Side-chain substitutions in a minibinder against YubB

A surface that mixes exposed hydrophobic groups with charged ones asks a binder to cover the former without stranding the latter away from water. This site on the YubB ferredoxin-like domain-containing protein posed that problem, with tryptophan, cysteine and leucine lying among arginine and acidic residues. All structures and binding effects described here, however plausible, were computed rather than measured.

Target sequence: MANWCSNVVWFEANETTLEKIRDMFLQMAEMEKETKCGQLPTFIKEDGDWFFDIRWEEEDVLYYESRWSPNTEVVQQIAEHFGVGFTMEYEETGCLVYGKATFTDGILMDTYLSGEDFQTYHYNEETDNYHFEGETYESDCEILEILLERKTALL

Starting 91-residue minibinder: MEEFLEHFKEKLLELIAKNGYDVLNSAVEEAYKEILEVAKKEDLDEDEALDKFAQFFVKQLLEQGLQDMPYIAMKLMSKVYPQVKAEQAAQ

Folding the sequences together gives this model.
């Protein structure tokens, strides 16, 4: 099974601009279904870092997958094209990719976990749960959120 | 596939020892091309072969104490992939 990085994006845009961005991604989603190929907006010059499994949900949340890593630079180009900001969260923990990028006032900040962060907790196969700082968790989701919040607070 | 992974491990260790992170892009590009050739010769699924390589790459980086490199390595794989596929299609 391919290593897909899951991405969630919230654009910081007024309603009119958000609708334009939404329509663009919905057209890309339709084209993906027709061609079975990853998609890019037409104004992106360099091929690659495509969007796959494109879904726009809850009126304002973009979900998609990218291969191995987040395509943050392409999302930045989209944001620059429309004159907007964004918050983006991404995850492929099998290859130790977990982080958050924000683009606000023309400044991209990309904060992500290191291998050392992932070594602070472990999975117990016998109990099917995770151990972190003396507590147990059914999944690593909350642990990863804690670790990223701590890393962000140090900035 | 296993023979390739051992060769890549030796090359990676050599690059790390020389502090040659700037040349890691070419090493990844060469690894891609070799993996795709191995997959063709052994009739393996290319995506599975590349995913095994990605996991191996991350594992080797961690074993060498390069804790910040997994994210960068995955970005390199994403960057190199379309270039190699375009070259493969042109042949």

In the starting model, binder Tyr32, Leu50, Met74, Met77 and Tyr81 surrounded target Trp68. Binder Val58, Leu62 and Pro70 covered target Leu96, while binder Asp47 and Asp51 formed salt bridges with target Arg67. This was the initial working design. All substitutions were in the binder, and each design was built on and compared with the working design of the moment.

The first design, L50I/I72H, was predicted to leave binding essentially unchanged. Binder Ile50 rested on target Trp68 as leucine had, suggesting that either isomer fitted. Binder His72 hydrogen-bonded to target Tyr112, which isoleucine had only grazed, but binder Asp51 lost its hydrogen bond to the backbone of target Ala2. Neither substitution was kept.

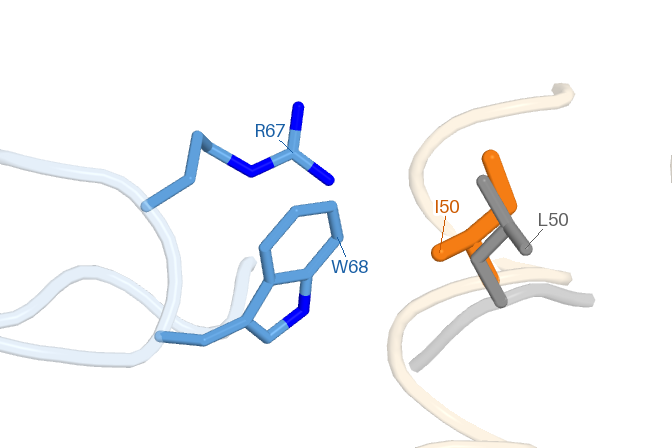
L50I near target Arg67 and Trp68, with the old side chain gray, the new one orange and target residues blue. In every panel, a dashed line is a polar contact in that particular model; some don't hold up in repeat predictions, and the text doesn't count them.

D47A/L62E was predicted to weaken binding. Alanine at binder position 47 could not maintain the salt bridge with target Arg67. Binder Glu62 still lay against target Leu96, but brought a carboxylate to a nonpolar contact previously made by leucine. Either change could have been costly, and the starting design was retained.

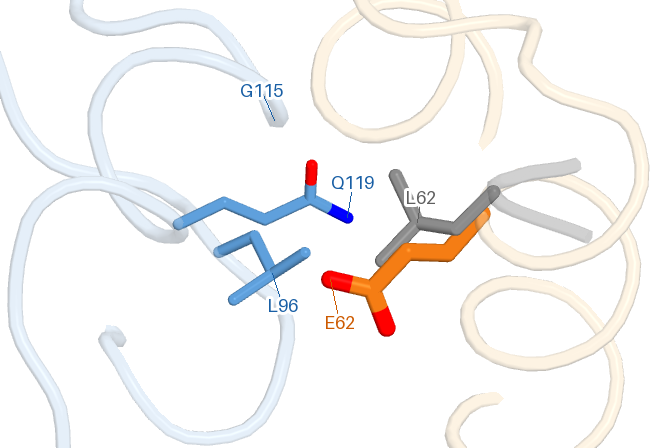
L62E beside target Leu96, Gly115 and Gln119.

For D47Y/M77W, the prediction was weaker binding. The complex could not be modelled reliably, so the new contacts were unknown. Tyrosine removed the charge that had paired with target Arg67, and a rigid tryptophan may have crowded target Trp68 where flexible methionine had fitted. Both were dropped.

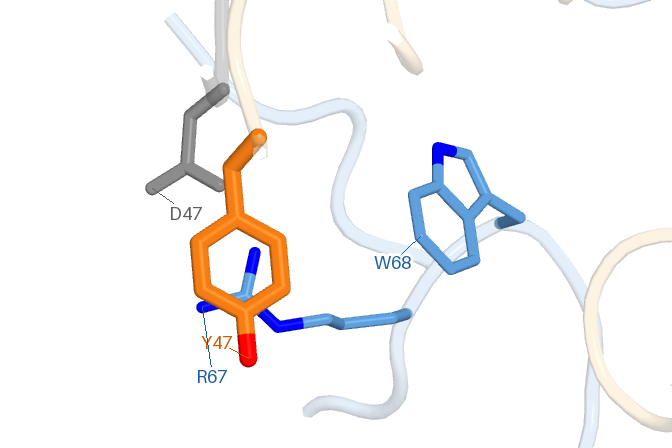
D47Y with target Arg67 and Trp68.

L50F/D51Q/Y81R was predicted to weaken binding greatly and was discarded. No dependable binding orientation emerged. All three original residues had contacted target Trp68, and binder Asp51 had also engaged target Ala2, Asn3 and Arg67. Removing an acid and adding an arginine near that target arginine may have compounded a poorer fit around the indole.

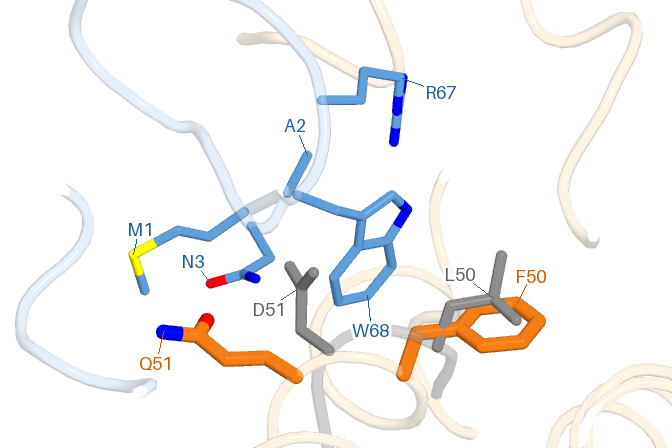
D51Q and L50F among target Met1, Ala2, Asn3, Arg67 and Trp68.

With L62M/Q67K/M74R, predicted binding weakened sharply, and the binder's placement was uncertain. Binder Met74 had sat against target Trp68, Cys95 and Val97, a largely nonpolar setting in which arginine would probably be poorly solvated. The other substitutions altered residues touching target Leu96 and Gly115/Glu116, so the cause remained unresolved. None was kept.

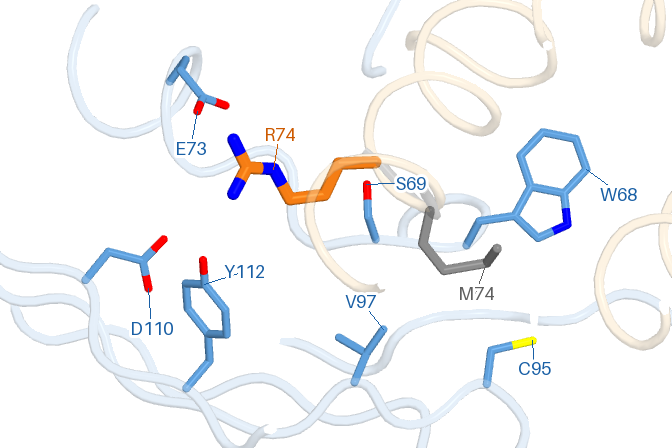
M74R, laid onto the earlier design's pose, with target Trp68, Ser69, Glu73, Cys95, Val97, Asp110 and Tyr112.

The design L62N/M74Y/M77L was expected to weaken binding and was set aside. It too lacked a trustworthy model of the complex. Asparagine offered target Leu96 less nonpolar surface than leucine, while tyrosine and leucine may have conformed to target Trp68 less readily than the methionines they replaced.

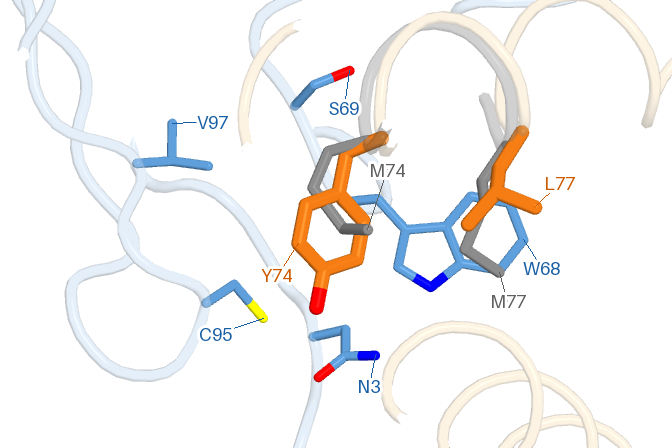
M74Y and M77L near target Asn3, Trp68, Ser69, Cys95 and Val97.

E34D/Q55K/S78R was predicted to strengthen binding and became the working design. Binder Ser78 had hydrogen-bonded to target Ser69 and the Arg67 backbone. The longer Arg78 reached target Asp49 and Glu73 to form salt bridges, lay against Arg67 and Asn71, and hydrogen-bonded to Ser69 and the backbone of Ser69 and Pro70. A guanidinium group suits such an oxygen-rich site.

Binder position 34 made no steady contact, and position 55 only brushed the target before and after. Arg78 was therefore the likeliest contributor, though it was not tested alone. The gain came even though binder Asp51 lost hydrogen bonds to target Trp68 and the Asn3 backbone.

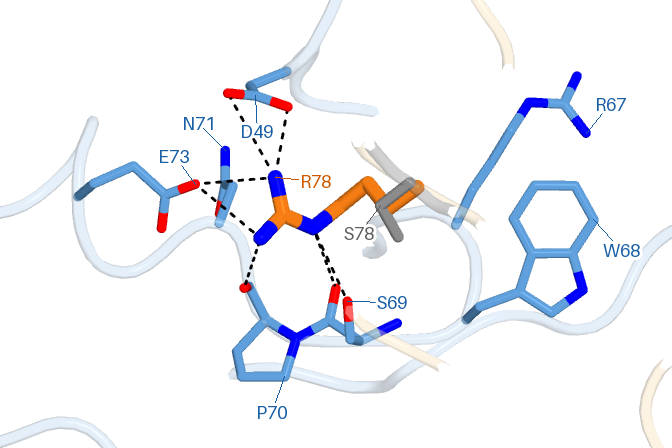
S78R among target Asp49, Arg67, Trp68, Ser69, Pro70, Asn71 and Glu73.

Y32H/M74R was predicted to weaken binding severely and was not adopted. Both original residues had leaned on target Trp68, and the variant had no convincing bound arrangement. Arg74 had now appeared twice with this result, consistent with a penalty for burying charge, although the smaller, more polar His32 could also have contributed.

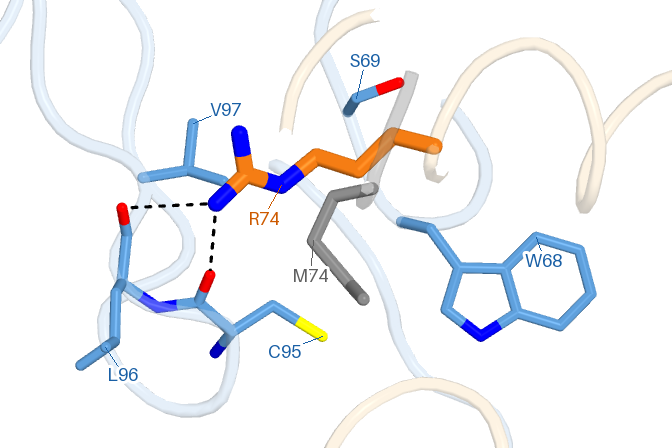
M74R with target Trp68, Ser69, Cys95, Leu96 and Val97.

V58W/Q67H gave much weaker predicted binding and was also left behind. Binder Val58 had fitted against target Cys95 and Leu96, where an indole may have been too large. Binder Gln67 had hydrogen-bonded to the backbone of target Gly115 and Glu116. Without a reliable model, it was unclear what histidine preserved.

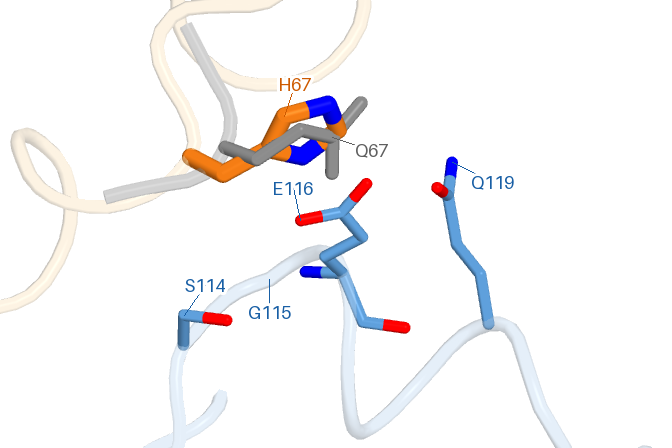
Q67H beside target Ser114, Gly115, Glu116 and Gln119.

L15I/V23S was predicted to strengthen binding, and both substitutions entered the working design. Neither position, in binder helices 1 and 2 respectively, touched the target consistently before or after. Elsewhere, binder Lys55 settled against target Gly94, and binder Lys79 against target Asp49. A subtle repositioning of the helices was possible, but direct contacts did not explain the gain.

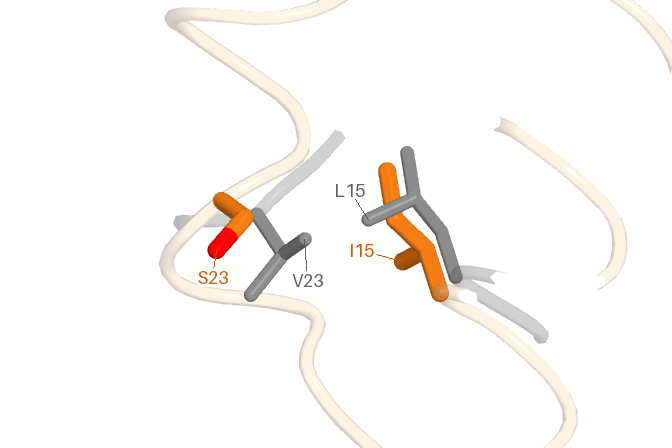
L15I and V23S, with no target residue close enough to draw.

The combination L50E/A54S/L62R weakened predicted binding and was not kept. Binder Glu50 stayed against target Trp68, adding a salt bridge with Arg67 and a hydrogen bond to Asn3. Binder Ser54 hydrogen-bonded to target Trp68, which alanine had scarcely reached, and binder Arg62 remained on target Leu96. However, binder Asp47 and Asp51 lost backbone hydrogen bonds with target Asn3. The new polar contacts may not have repaid the cost of desolvating charges where leucines had been.

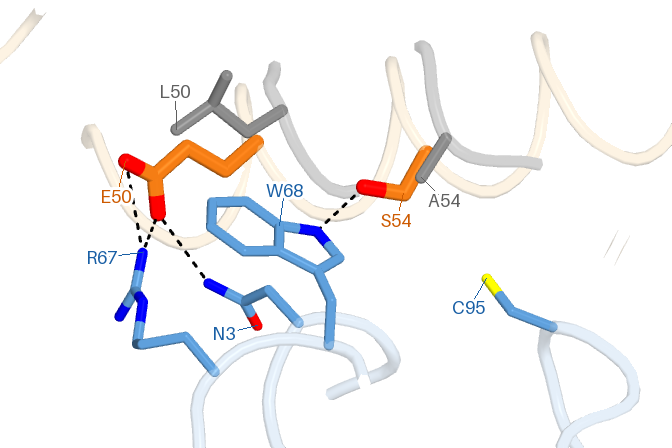
L50E and A54S near target Asn3, Arg67, Trp68 and Cys95.

For S26G/E46Q, the calculation indicated stronger binding, and this became the working design. Neither binder position had a steady target contact in either form. Binder Asp51 regained its hydrogen bond to target Trp68, and binder Lys75 gained a backbone hydrogen bond with target Ser69, while binder Asp47 lost one with target Asn3. Removing a negative charge might have helped against this acidic target, but any effect appeared indirect.

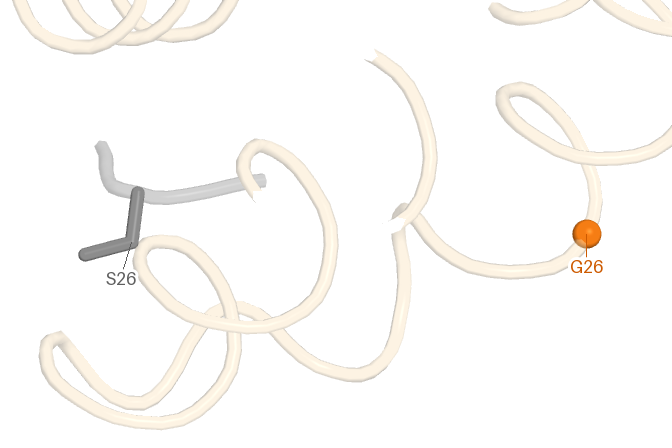
S26G, with the old binder laid onto the new pose and no target residue close enough to draw.

D51Y/R78W/Y81R was predicted to weaken binding greatly and was discarded. Binder Trp78 hydrogen-bonded to target Asp49 but lacked arginine's salt bridge and its bonds to target Ser69 and Pro70. Binder Arg81 put positive charge beside target Arg67, previously tyrosine's hydrogen-bond partner. Binder Tyr51 reached target Glu92 and Cys95 but gave up aspartate's hydrogen bond to Trp68. The binder shifted, pulling its Val58 and Leu62 off target Cys95 and Leu96, respectively.

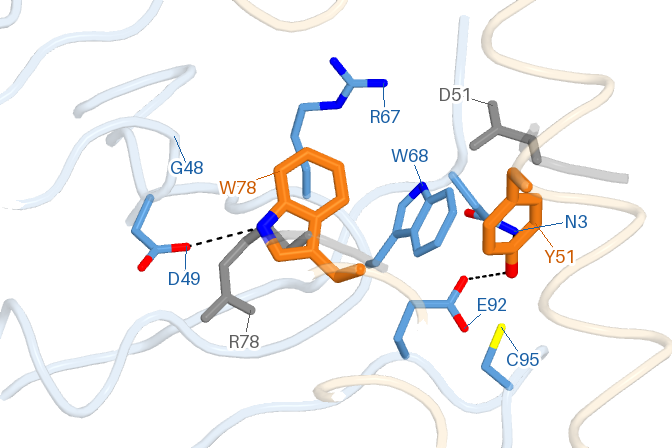
R78W and D51Y among target Asn3, Gly48, Asp49, Arg67, Trp68, Glu92 and Cys95.

With L62Y/M74L/P82K, binding was computed to weaken substantially, so the working design stood. Binder Leu74 touched target Trp68 and Cys95 but lost methionine's contact with Val97 and the backbone hydrogen bond with Ser69. Binder Tyr62 extended beyond target Leu96 to Gly115 and Gln119. Binder Lys82, replacing a proline on target Gly48, paired with target Glu46 and Asp49, while binder Lys79 lost its salt bridge to that aspartate. Gains at the rim apparently could not offset a poorer central fit.

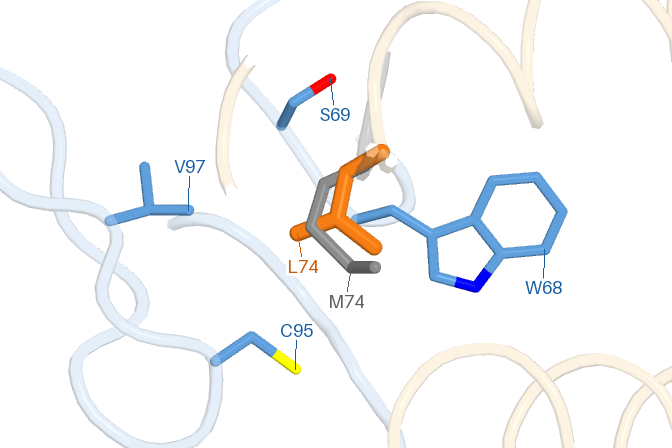
M74L with target Trp68, Ser69, Cys95 and Val97.

K55Q/I72M was predicted to weaken binding markedly and was dropped. Restoring binder Gln55 removed lysine's contact with target Gly94, and binder Met72 lost isoleucine's glancing contact with target Tyr112. Binder Tyr81 also left target Trp50, though binder Asp51 gained a salt bridge with target Arg67. These modest changes did not readily explain so large a loss.

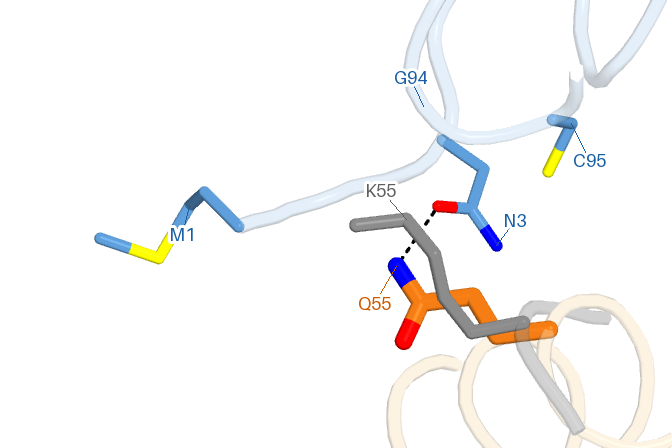
K55Q near target Met1, Asn3, Gly94 and Cys95.

Y81K/P82A led to far weaker predicted binding and was not retained. Binder Lys81 still touched target Trp50 and Trp68 but lost tyrosine's packing and hydrogen bond with Arg67. Binder Ala82 only skimmed target Gly48, where proline had rested, and binder Lys79 lost its salt bridge with target Asp49. As with arginine earlier, a cation was probably a poor replacement for the aromatic ring at position 81.

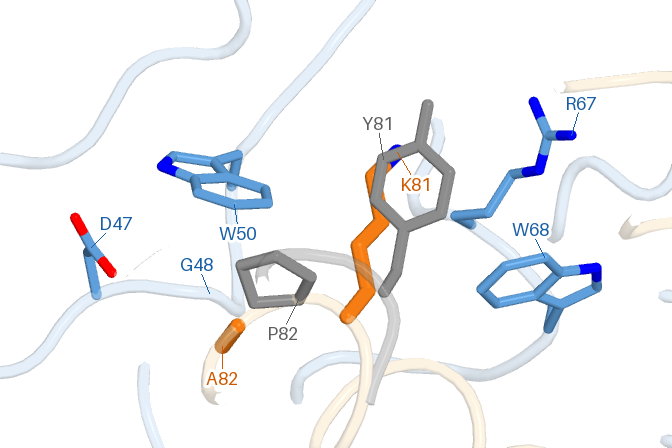
Y81K and P82A beside target Asp47, Gly48, Trp50, Arg67 and Trp68.

The best design overall carried L15I/V23S/S26G/E34D/E46Q/Q55K/S78R. It had a confidently modelled interface and was predicted to bind far more strongly than the starting design.

Final sequence: MEEFLEHFKEKLLEIIAKNGYDSLNGAVEEAYKDILEVAKKEDLDQDEALDKFAKFFVKQLLEQGLQDMPYIAMKLMRKVYPQVKAEQAAQ

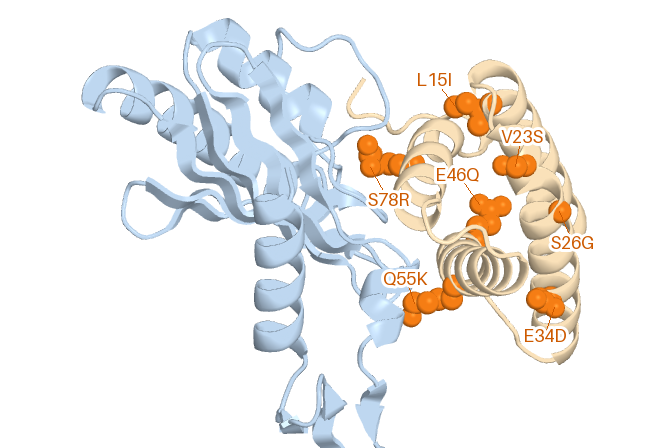
The final complex, with the target pale blue, the binder pale orange and side chains that differ from the start as orange spheres.

Because substitutions always came in groups, preferences at individual positions remained inferences. The predictions favored a close-fitting nonpolar centre: binder Leu50 or Ile50, Met74 and Met77 around target Trp68, and compact aliphatic residues at binder positions 58 and 62 over target Cys95 and Leu96. They also favored aromatic binder Tyr81 across target Trp50, Arg67 and Trp68, with binder Pro82 on target Gly48. Binder Tyr71, never varied, lay on target Pro70, Tyr90 and Tyr112 and hydrogen-bonded to Asp110.

Around that centre, the predictions favored matched polar groups: binder Asp47 at target Arg67, binder Asp51 at target Asn3 and Trp68, and binder Gln67 at the target Gly115 backbone. Binder Arg78 and Lys79 faced target Asp49, binder Lys75 paired with target Glu73, and binder Lys55 rested on target Gly94. The predictions disfavored designs that put charge at binder positions 50, 62 or 74, a cation at 81, or bulky rings in place of the central aliphatic residues and methionines, and extra salt bridges did not make up for such changes.